# Reading a Minibinder Interface, One Substitution at a Time

The target is a thiol-disulfide isomerase or thioredoxin from Pseudomonadota, and the sequence shown may be one domain of it.

Target sequence: MRLLMLAFLAPALLLAGCDRQKETASQGAPKMESAAKDGEHFPTGRLDRSHAGTPAPKELFQDPDGAPASFSDFRGKPLLVNLWATWCGPCKVEMPSLDALAAREAGRVEVLALSQDMAGRDKVTAYFADNDFKQLEPFLDPELATMFALKVDTLPTTILYDAEGKEVWRMTGMEDWAAERAAKLLKEAEAG

Starting minibinder, the first parent sequence: QKYEIFYEIFRRRYIQLERIEQDIRRKYPGNPNPRVRRQLKFLKEEKKELKKTLEILKEKIEAE

Modelled complex:
Amino acid sequence: MRLLMLAFLAPALLLAGCDRQKETASQGAPKMESAAKDGEHFPTGRLDRSHAGTPAPKELFQDPDGAPASFSDFRGKPLLVNLWATWCGPCKVEMPSLDALAAREAGRVEVLALSQDMAGRDKVTAYFADNDFKQLEPFLDPELATMFALKVDTLPTTILYDAEGKEVWRMTGMEDWAAERAAKLLKEAEAG
Amino acid sequence: QKYEIFYEIFRRRYIQLERIEQDIRRKYPGNPNPRVRRQLKFLKEEKKELKKTLEILKEKIEAE
Repeated sequence: MRLLMLAFLAPALLLAGCDRQKETASQGAPKMESAAKDGEHFPTGRLDRSHAGTPAPKELFQDPDGAPASFSDFRGKPLLVNLWATWCGPCKVEMPSLDALAAREAGRVEVLALSQDMAGRDKVTAYFADNDFKQLEPFLDPELATMFALKVDTLPTTILYDAEGKEVWRMTGMEDWAAERAAKLLKEAEAG
Repeated sequence: QKYEIFYEIFRRRYIQLERIEQDIRRKYPGNPNPRVRRQLKFLKEEKKELKKTLEILKEKIEAE
């Protein structure tokens, strides 16, 4: 059965058709799957400041216990929102570095891992249990309300809000959140 | 319509994952090393979960 699938690889069809969108999204899927290898430095995502000053949306999502939550619950500190899903390979590659950043910035920056999984929380909580994250907690947006309000169509997407809930920038695609670039980017929420 | 928009987005992602799997199988034919086998298993699991998401979206579109 698997040998039959190899026979249909010939229609490399769309590679040409997707190039422009890959350039805009900057993170092409083939690179992401290759970068899933251990120890490989993955490329940085695309930084977008064009929404700076926009207030965080009011849509509700679920906290780790399944209770209603919103971005306004995090006012008073900078907030880094990571939109991800258990089916998103690139999201999983960056998650350990995001947890490391959350641990390092504890008390100064809130880090929100907001799953876009619609099939309920079991897969999300199993993923967190399997990875033994130190600071990240499984927040869920099973109705895709925040992803829609933010007009996000690519995962991962990570958005920095300042302490007043205004967007500073967003990152479309993977980032090494434990590295120096991420530390510098986070300071931009403190410049106000 | 929110659900129709995301159905199309995630459908395109599912197709992309199929293509990535096909590319890996073409590059590493036969019985690939354990690292590649883990990648293929991971992709298969991701496609399975994404297909569940697509089914949920289809149900929500039909309920509207």

Every structure and every binding outcome below is a computational prediction; no experimental measurement informs any of them.

## I5V/Q22D/R25W

The first variant carries three substitutions, all in the binder's helix 1. In the parent sequence, I5 only grazes the target's F148, while Q22 and R25 have no steady contact with the target. I5V trims a greasy side chain slightly, Q22D introduces a negative charge, and R25W replaces a positive charge with a large aromatic ring.

The variant is predicted to bind about as well as the parent sequence, which therefore stays in place. V5 loses the light touch on F148, and positions 22 and 25 remain without steady contacts. The likely reason for so small an effect is that none of the three residues contributes much to the interface in the first place.

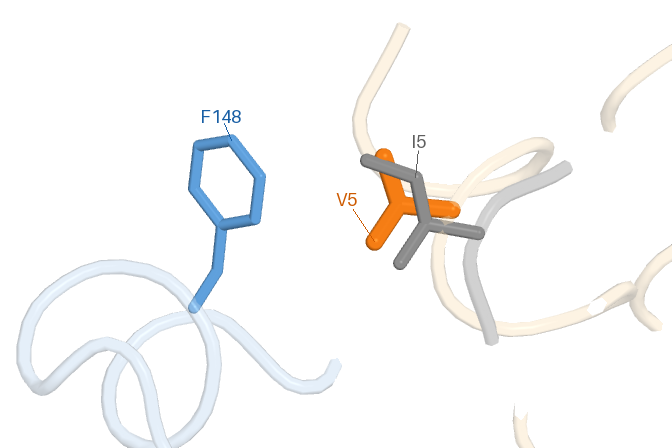
Close-up of I5V, with the old side chain in gray, the new one in orange and the target's F148 in blue. In every panel, a dashed line is a polar contact in that particular model; some don't hold up in repeat predictions, and the text doesn't count them.

## Q39W/E46R

Both substitutions fall in the binder's helix 2. Q39 has no steady contact with the target. E46 lies against the target's W87 and hydrogen-bonds to the backbone of G89. Q39W adds a bulky aromatic ring, and E46R reverses a charge.

This variant is expected to reduce affinity severely, and the parent sequence is kept. The model gives no trustworthy placement for the variant, so there are no new contacts to read. One plausible factor is the positive charge of R46, which would sit near the target's K92, but Q39W changes at the same time and the two effects cannot be separated.

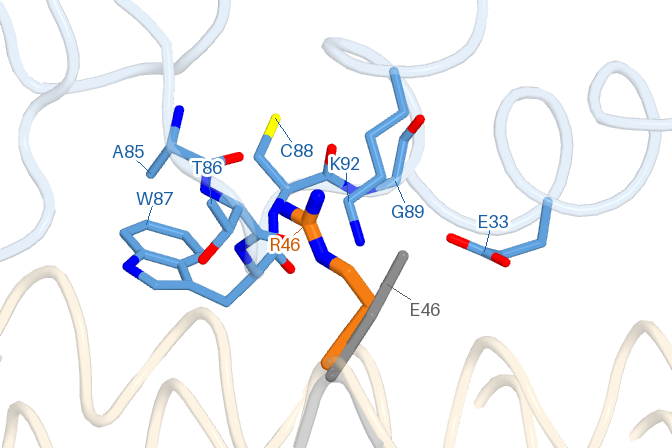
Close-up of E46R, with the variant laid onto the earlier design's pose and the target's W87, G89 and K92 among the residues drawn.

## F6I/Q39R/T53M

F6, in helix 1 of the binder, sits against three target residues: L144, M147 and F148. T53, in helix 2, rests on the target's M118, and Q39 has no steady contact. F6I swaps an aromatic ring for a smaller aliphatic group, Q39R adds a positive charge, and T53M brings in a longer, greasier side chain.

The variant is predicted to bind more weakly, so the parent sequence carries on. I6 keeps only L144. M53 holds M118 and adds W87, and I5 now reaches F148, yet E49 no longer lies against K123. The smaller side chain at position 6 probably fills the greasy site less well, though three changes share this result.

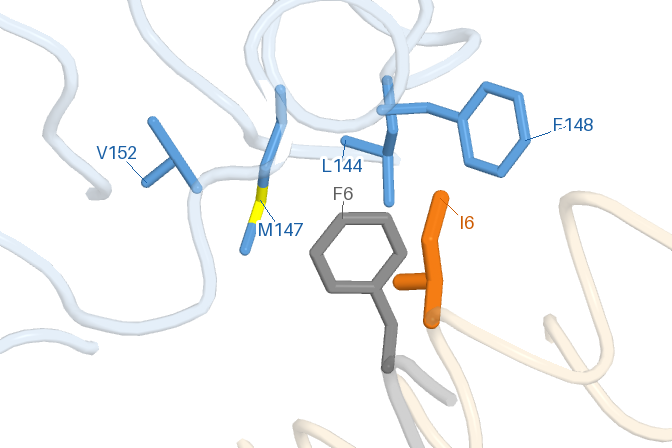
Close-up of F6I, with the target's L144, M147 and F148 drawn.

## I5R/F6Q/T53L

The same region is tested with different chemistry. In the parent sequence, I5 grazes the target's F148, F6 covers L144, M147 and F148, and T53 touches M118. I5R introduces a positive charge, F6Q replaces a ring with a polar amide, and T53L adds greasy bulk.

Affinity is expected to fall sharply, and the parent sequence is unchanged. No reliable binding arrangement emerges for this variant. A reasonable inference is that polar and charged groups at positions 5 and 6 suit the greasy surface of L144, M147 and F148 poorly, but the share owed to each substitution remains unknown.

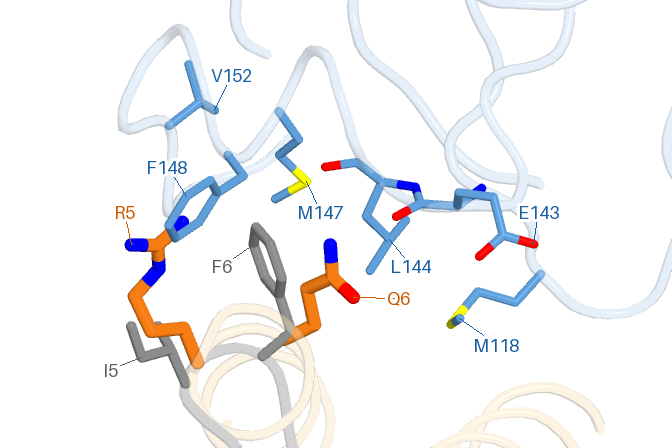
Close-up of F6Q and I5R, with the variant laid onto the earlier design's pose and the target's L144, M147 and F148 among the residues drawn.

## I20E/N31D/E46Y

I20, in helix 1, and N31, in a loop, have no steady contact with the target. E46 again starts with its contact to W87 and its hydrogen bond to the backbone of G89. I20E and N31D each add a negative charge, while E46Y exchanges a charge for an aromatic ring that carries a hydroxyl.

This variant is predicted to bind more tightly, and it becomes the new parent sequence. Y46 now covers W87, C88, G89 and P90, part of the CGPC active-site motif typical of this protein family. E20 makes only a slight approach to G28 and A29, and D31 touches nothing steadily. The binder also shifts: T53 moves from M118 to W87, where it gains a hydrogen bond, while F10 gives up L144 and E49 no longer lies against K123. The broad aromatic surface of Y46 is a likely contributor, although the three substitutions are not tested apart.

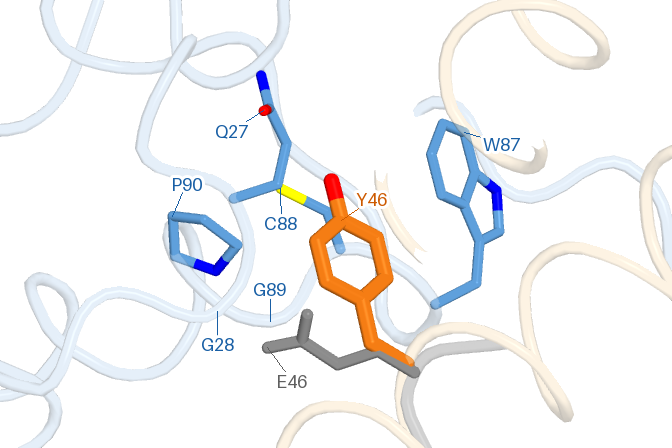
Close-up of E46Y, with the old binder laid onto the new pose and the target's W87, C88, G89 and P90 among the residues drawn.

## F10M/T53R/L57I

In the updated parent sequence, F10 of helix 1 sits against the target's W87 and M147. In helix 2, T53 contacts and hydrogen-bonds to W87, and L57 rests on M118. F10M removes a ring, T53R adds a long positive side chain, and L57I reshapes a greasy one.

The prediction is a steep loss of binding, so none of these substitutions is kept. The model cannot place this variant with confidence. Losing the ring at position 10 and placing a charge among largely greasy contacts could both contribute, but this combination cannot say which matters more.

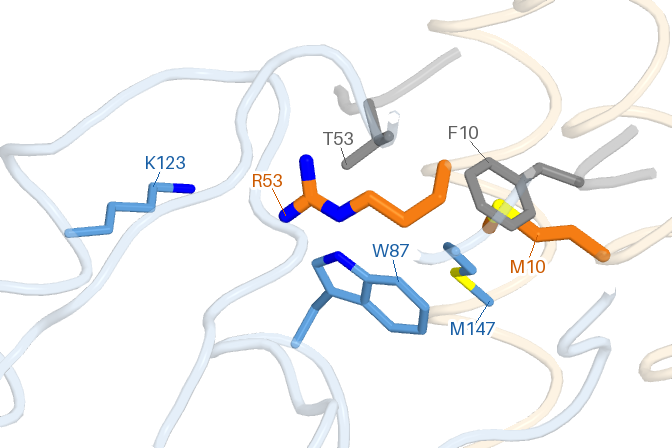
Close-up of T53R and F10M, with the target's W87, K123 and M147 drawn.

## L17Y

This single substitution is in helix 1. L17 has no steady contact with the target, and L17Y replaces its aliphatic side chain with a larger aromatic one bearing a hydroxyl.

The variant is expected to enhance affinity, and L17Y joins the parent sequence. Y17 hydrogen-bonds to the backbone of W87 and G89. As the binder resettles, F10 regains L144, and R13 contacts W87 and hydrogen-bonds to the backbone of L155. In exchange, Y3 leaves M118, F42 leaves G89 and Y46 leaves C88. Since nothing else is changed, the gain belongs to L17Y, and the likely reason is that tyrosine offers a polar group that leucine lacks.

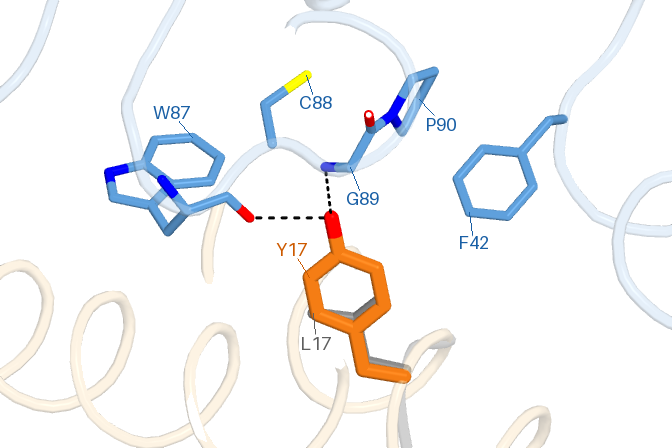
Close-up of L17Y, with the old binder laid onto the new pose and the target's W87 and G89 among the residues drawn.

## L50I

L50, in helix 2, lies against the target's W87. L50I keeps the same atoms and the same greasy character but moves the branch point closer to the backbone.

Even this modest change is predicted to bind more weakly, and L50 is retained. I50 still touches W87, while the binder as a whole shifts. The contacts alone do not explain the loss; a difference in side-chain shape is the simplest guess.

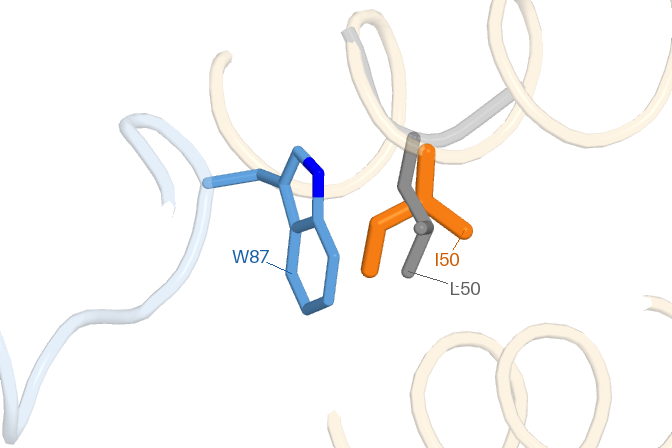
Close-up of L50I, with the old binder laid onto the new pose and the target's W87 drawn.

## K2L/I56F/L57W

K2, near the start of helix 1, hydrogen-bonds to the backbone of the target's E143 and rests against F148. In helix 2, I56 touches M118 and A119, and L57 touches M118. K2L removes a charge, while I56F and L57W replace aliphatic side chains with larger aromatic ones.

Predicted affinity drops heavily, and the parent sequence stands. No dependable pose is available to show where the new side chains go. K2L cannot make the side-chain hydrogen bond to E143, and the two larger rings may crowd the M118 region, but the data do not divide the blame.

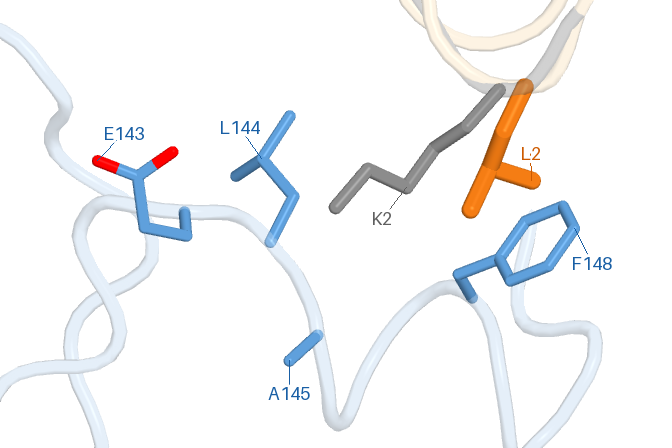
Close-up of K2L, with the variant laid onto the earlier design's pose and the target's E143, L144 and F148 among the residues drawn.

## Y17K/E49K/K60R

Three polar contacts change together. Y17 hydrogen-bonds to the backbone of the target's W87 and G89. E49, in helix 2, lies against W87 and K123 and forms a salt bridge with K123. K60, near the end of helix 2, touches M118 and pairs with E143. Y17K replaces a ring with a charged chain, E49K reverses a charge, and K60R preserves one.

The variant is expected to bind far more weakly, so all three original residues remain. The predicted complex is too uncertain to yield new contacts. E49K would put two positive charges, K49 and the target's K123, where an attractive pair had been, which is a likely part of the problem; the effects of Y17K and K60R stay unresolved.

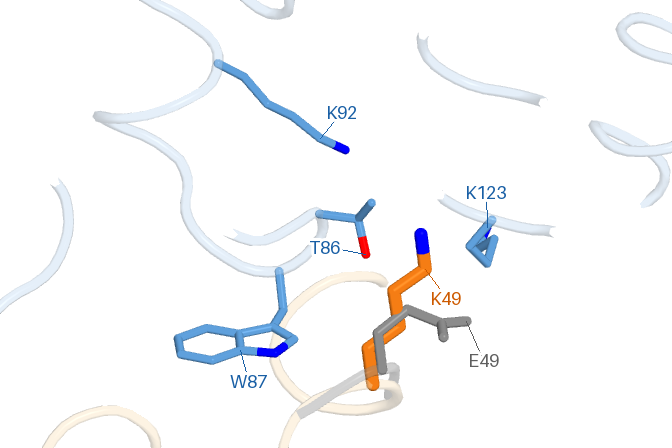
Close-up of E49K, with the variant laid onto the earlier design's pose and the target's W87 and K123 among the residues drawn.

## R35E/R38K

R35 and R38 are both in helix 2, and neither has a steady contact with the target. R35E turns a positive charge negative, whereas R38K keeps the charge on a different side chain.

The pair is predicted to bind more tightly, and both substitutions enter the parent sequence. Neither E35 nor K38 gains a steady contact, although the binder's pose shifts. The contacts therefore do not explain the improvement, and its source could be either substitution or both.

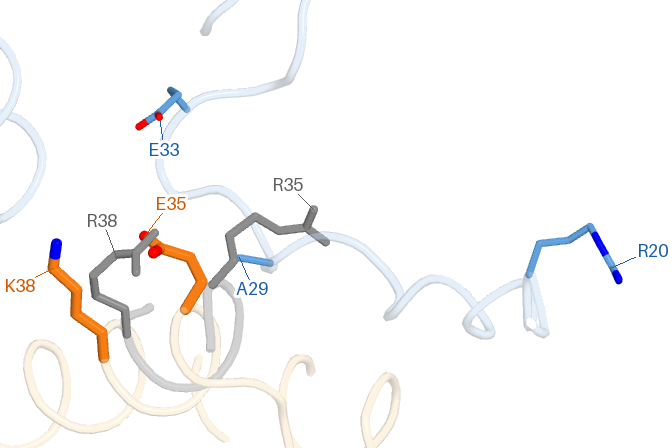
Close-up of R38K and R35E, with the target's R20, A29 and E33 drawn.

## F6R

Position 6 now changes alone. F6 still covers the target's L144, M147 and F148, and F6R replaces its ring with a long, positively charged side chain.

A large loss of affinity is predicted, and F6 stays. The model finds no convincing pose for the variant. With no other substitution involved, the loss can be assigned to F6R, most simply because a charge is a poor match for a greasy site.

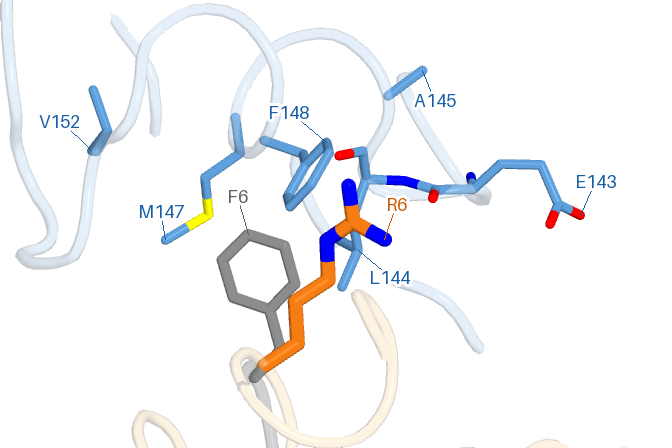
Close-up of F6R, with the variant laid onto the earlier design's pose and the target's L144, M147 and F148 among the residues drawn.

## F10Y/N33A/V36I

F10 touches the target's W87, L144 and M147. N33, in a loop, and V36, in helix 2, have no steady contacts. F10Y adds a hydroxyl to the ring, N33A removes a polar side chain, and V36I adds a little greasy bulk.

This variant is predicted to bind more weakly, leaving the parent sequence as it was. Y10 holds W87 but loses L144 and M147, and positions 33 and 36 still touch nothing steadily. The added polarity of the hydroxyl may fit poorly beside those two greasy residues, with the caution that three substitutions are present.

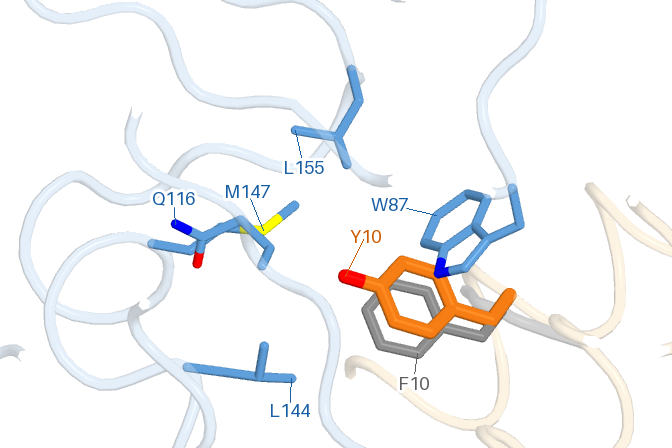
Close-up of F10Y, with the target's W87, L144 and M147 among the residues drawn.

## K2V/F10M/Y28V

Here K2 begins with its hydrogen bond to the backbone of E143 and its contact with F148, and F10 with W87, L144 and M147. Y28, in a loop, has no steady contact. K2V removes a charge, F10M removes a ring, and Y28V replaces a ring with a small aliphatic group.

Binding is expected to weaken greatly, and the parent sequence is retained. V2 keeps F148 but not the hydrogen bond, while M10 keeps W87 but not L144 or M147. V28 makes no steady contact. The lost polar and greasy contacts together offer a plausible explanation, without ranking the substitutions.

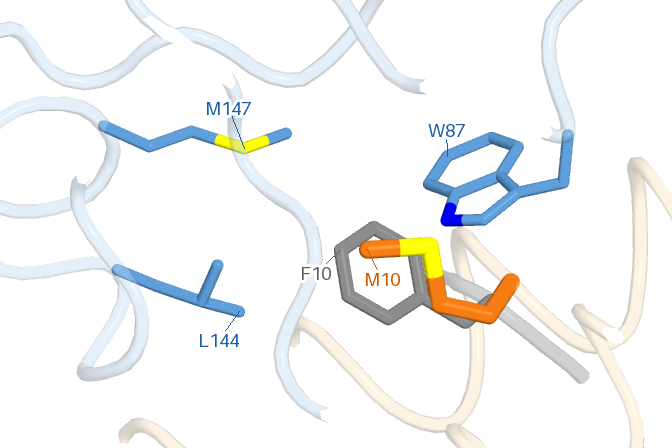
Close-up of F10M, with the target's W87, L144 and M147 drawn.

## Y3W/F42D/T53V

Y3, in helix 1, hydrogen-bonds to the target's E143. In helix 2, F42 has no steady contact in the current pose, and T53 rests on M118. Y3W enlarges the aromatic system, F42D swaps a ring for a negative charge, and T53V replaces a hydroxyl with a methyl group.

The variant is predicted to bind more tightly, and its three substitutions are carried forward. W3 lies against M118 and E143, giving up the hydrogen bond; V53 stays on M118; D42 touches nothing steadily; and K2 gains L144. Greater greasy surface near M118 is a reasonable explanation, but the gain belongs to the combination.

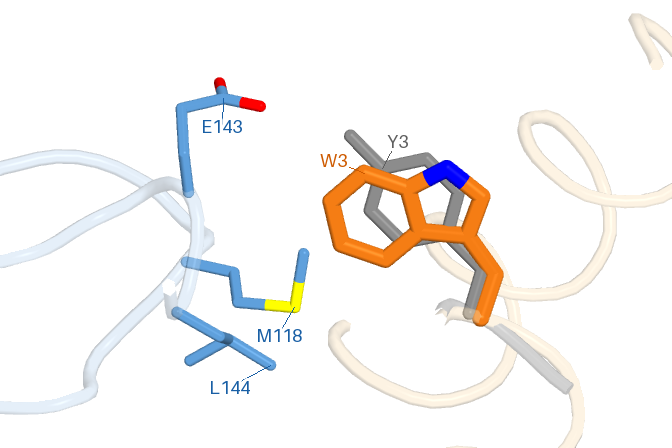
Close-up of Y3W, with the target's M118, E143 and L144 drawn.

## The final design

This last variant is the overall best, and it is predicted to bind far more tightly than the starting minibinder. It combines Y3W, L17Y, I20E, N31D, R35E, R38K, F42D, E46Y and T53V.

Final minibinder sequence: QKWEIFYEIFRRRYIQYEREEQDIRRKYPGDPNPEVRKQLKDLKEYKKELKKVLEILKEKIEAE

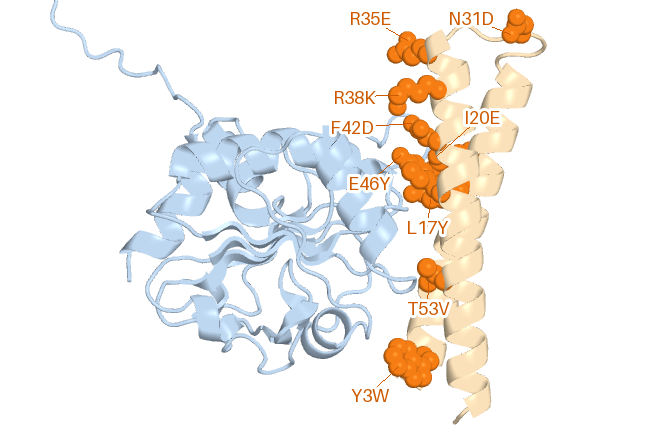
The whole final complex, with the target in pale blue, the binder in pale orange and the side chains that differ from the start as orange spheres.

## What this target wants from a binder

The predictions favor a greasy, aromatic face on helix 1. Position 6 wants phenylalanine against L144, M147 and F148: arginine alone is heavily penalized, and isoleucine and glutamine fare poorly within combinations. Position 10 also favors phenylalanine, since the variants with tyrosine or methionine there all lose ground, though always alongside other changes.

Around W87 and G89, the predictions favor tyrosine at position 17, the clearest single gain. Tyrosine at 46 appears in a favorable combination, arginine there in a poor one. Leucine at 50 is preferred to isoleucine, even though both touch W87.

Near M118, tryptophan at 3 and valine at 53 arrive together in the best design. Methionine, leucine and arginine at 53 all sit in weaker variants, so greasiness alone is not a sufficient rule there. Keeping I56 and L57 is the cautious choice.

Charge should complement the target: K2 and K60 near E143, E49 near K123. Replacements at these positions occur only in losing combinations, so their individual costs are uncertain. What to avoid most clearly is a charge at position 6. Finally, R35E/R38K shows that residues without steady contacts can still matter to a prediction, for reasons the contacts do not reveal.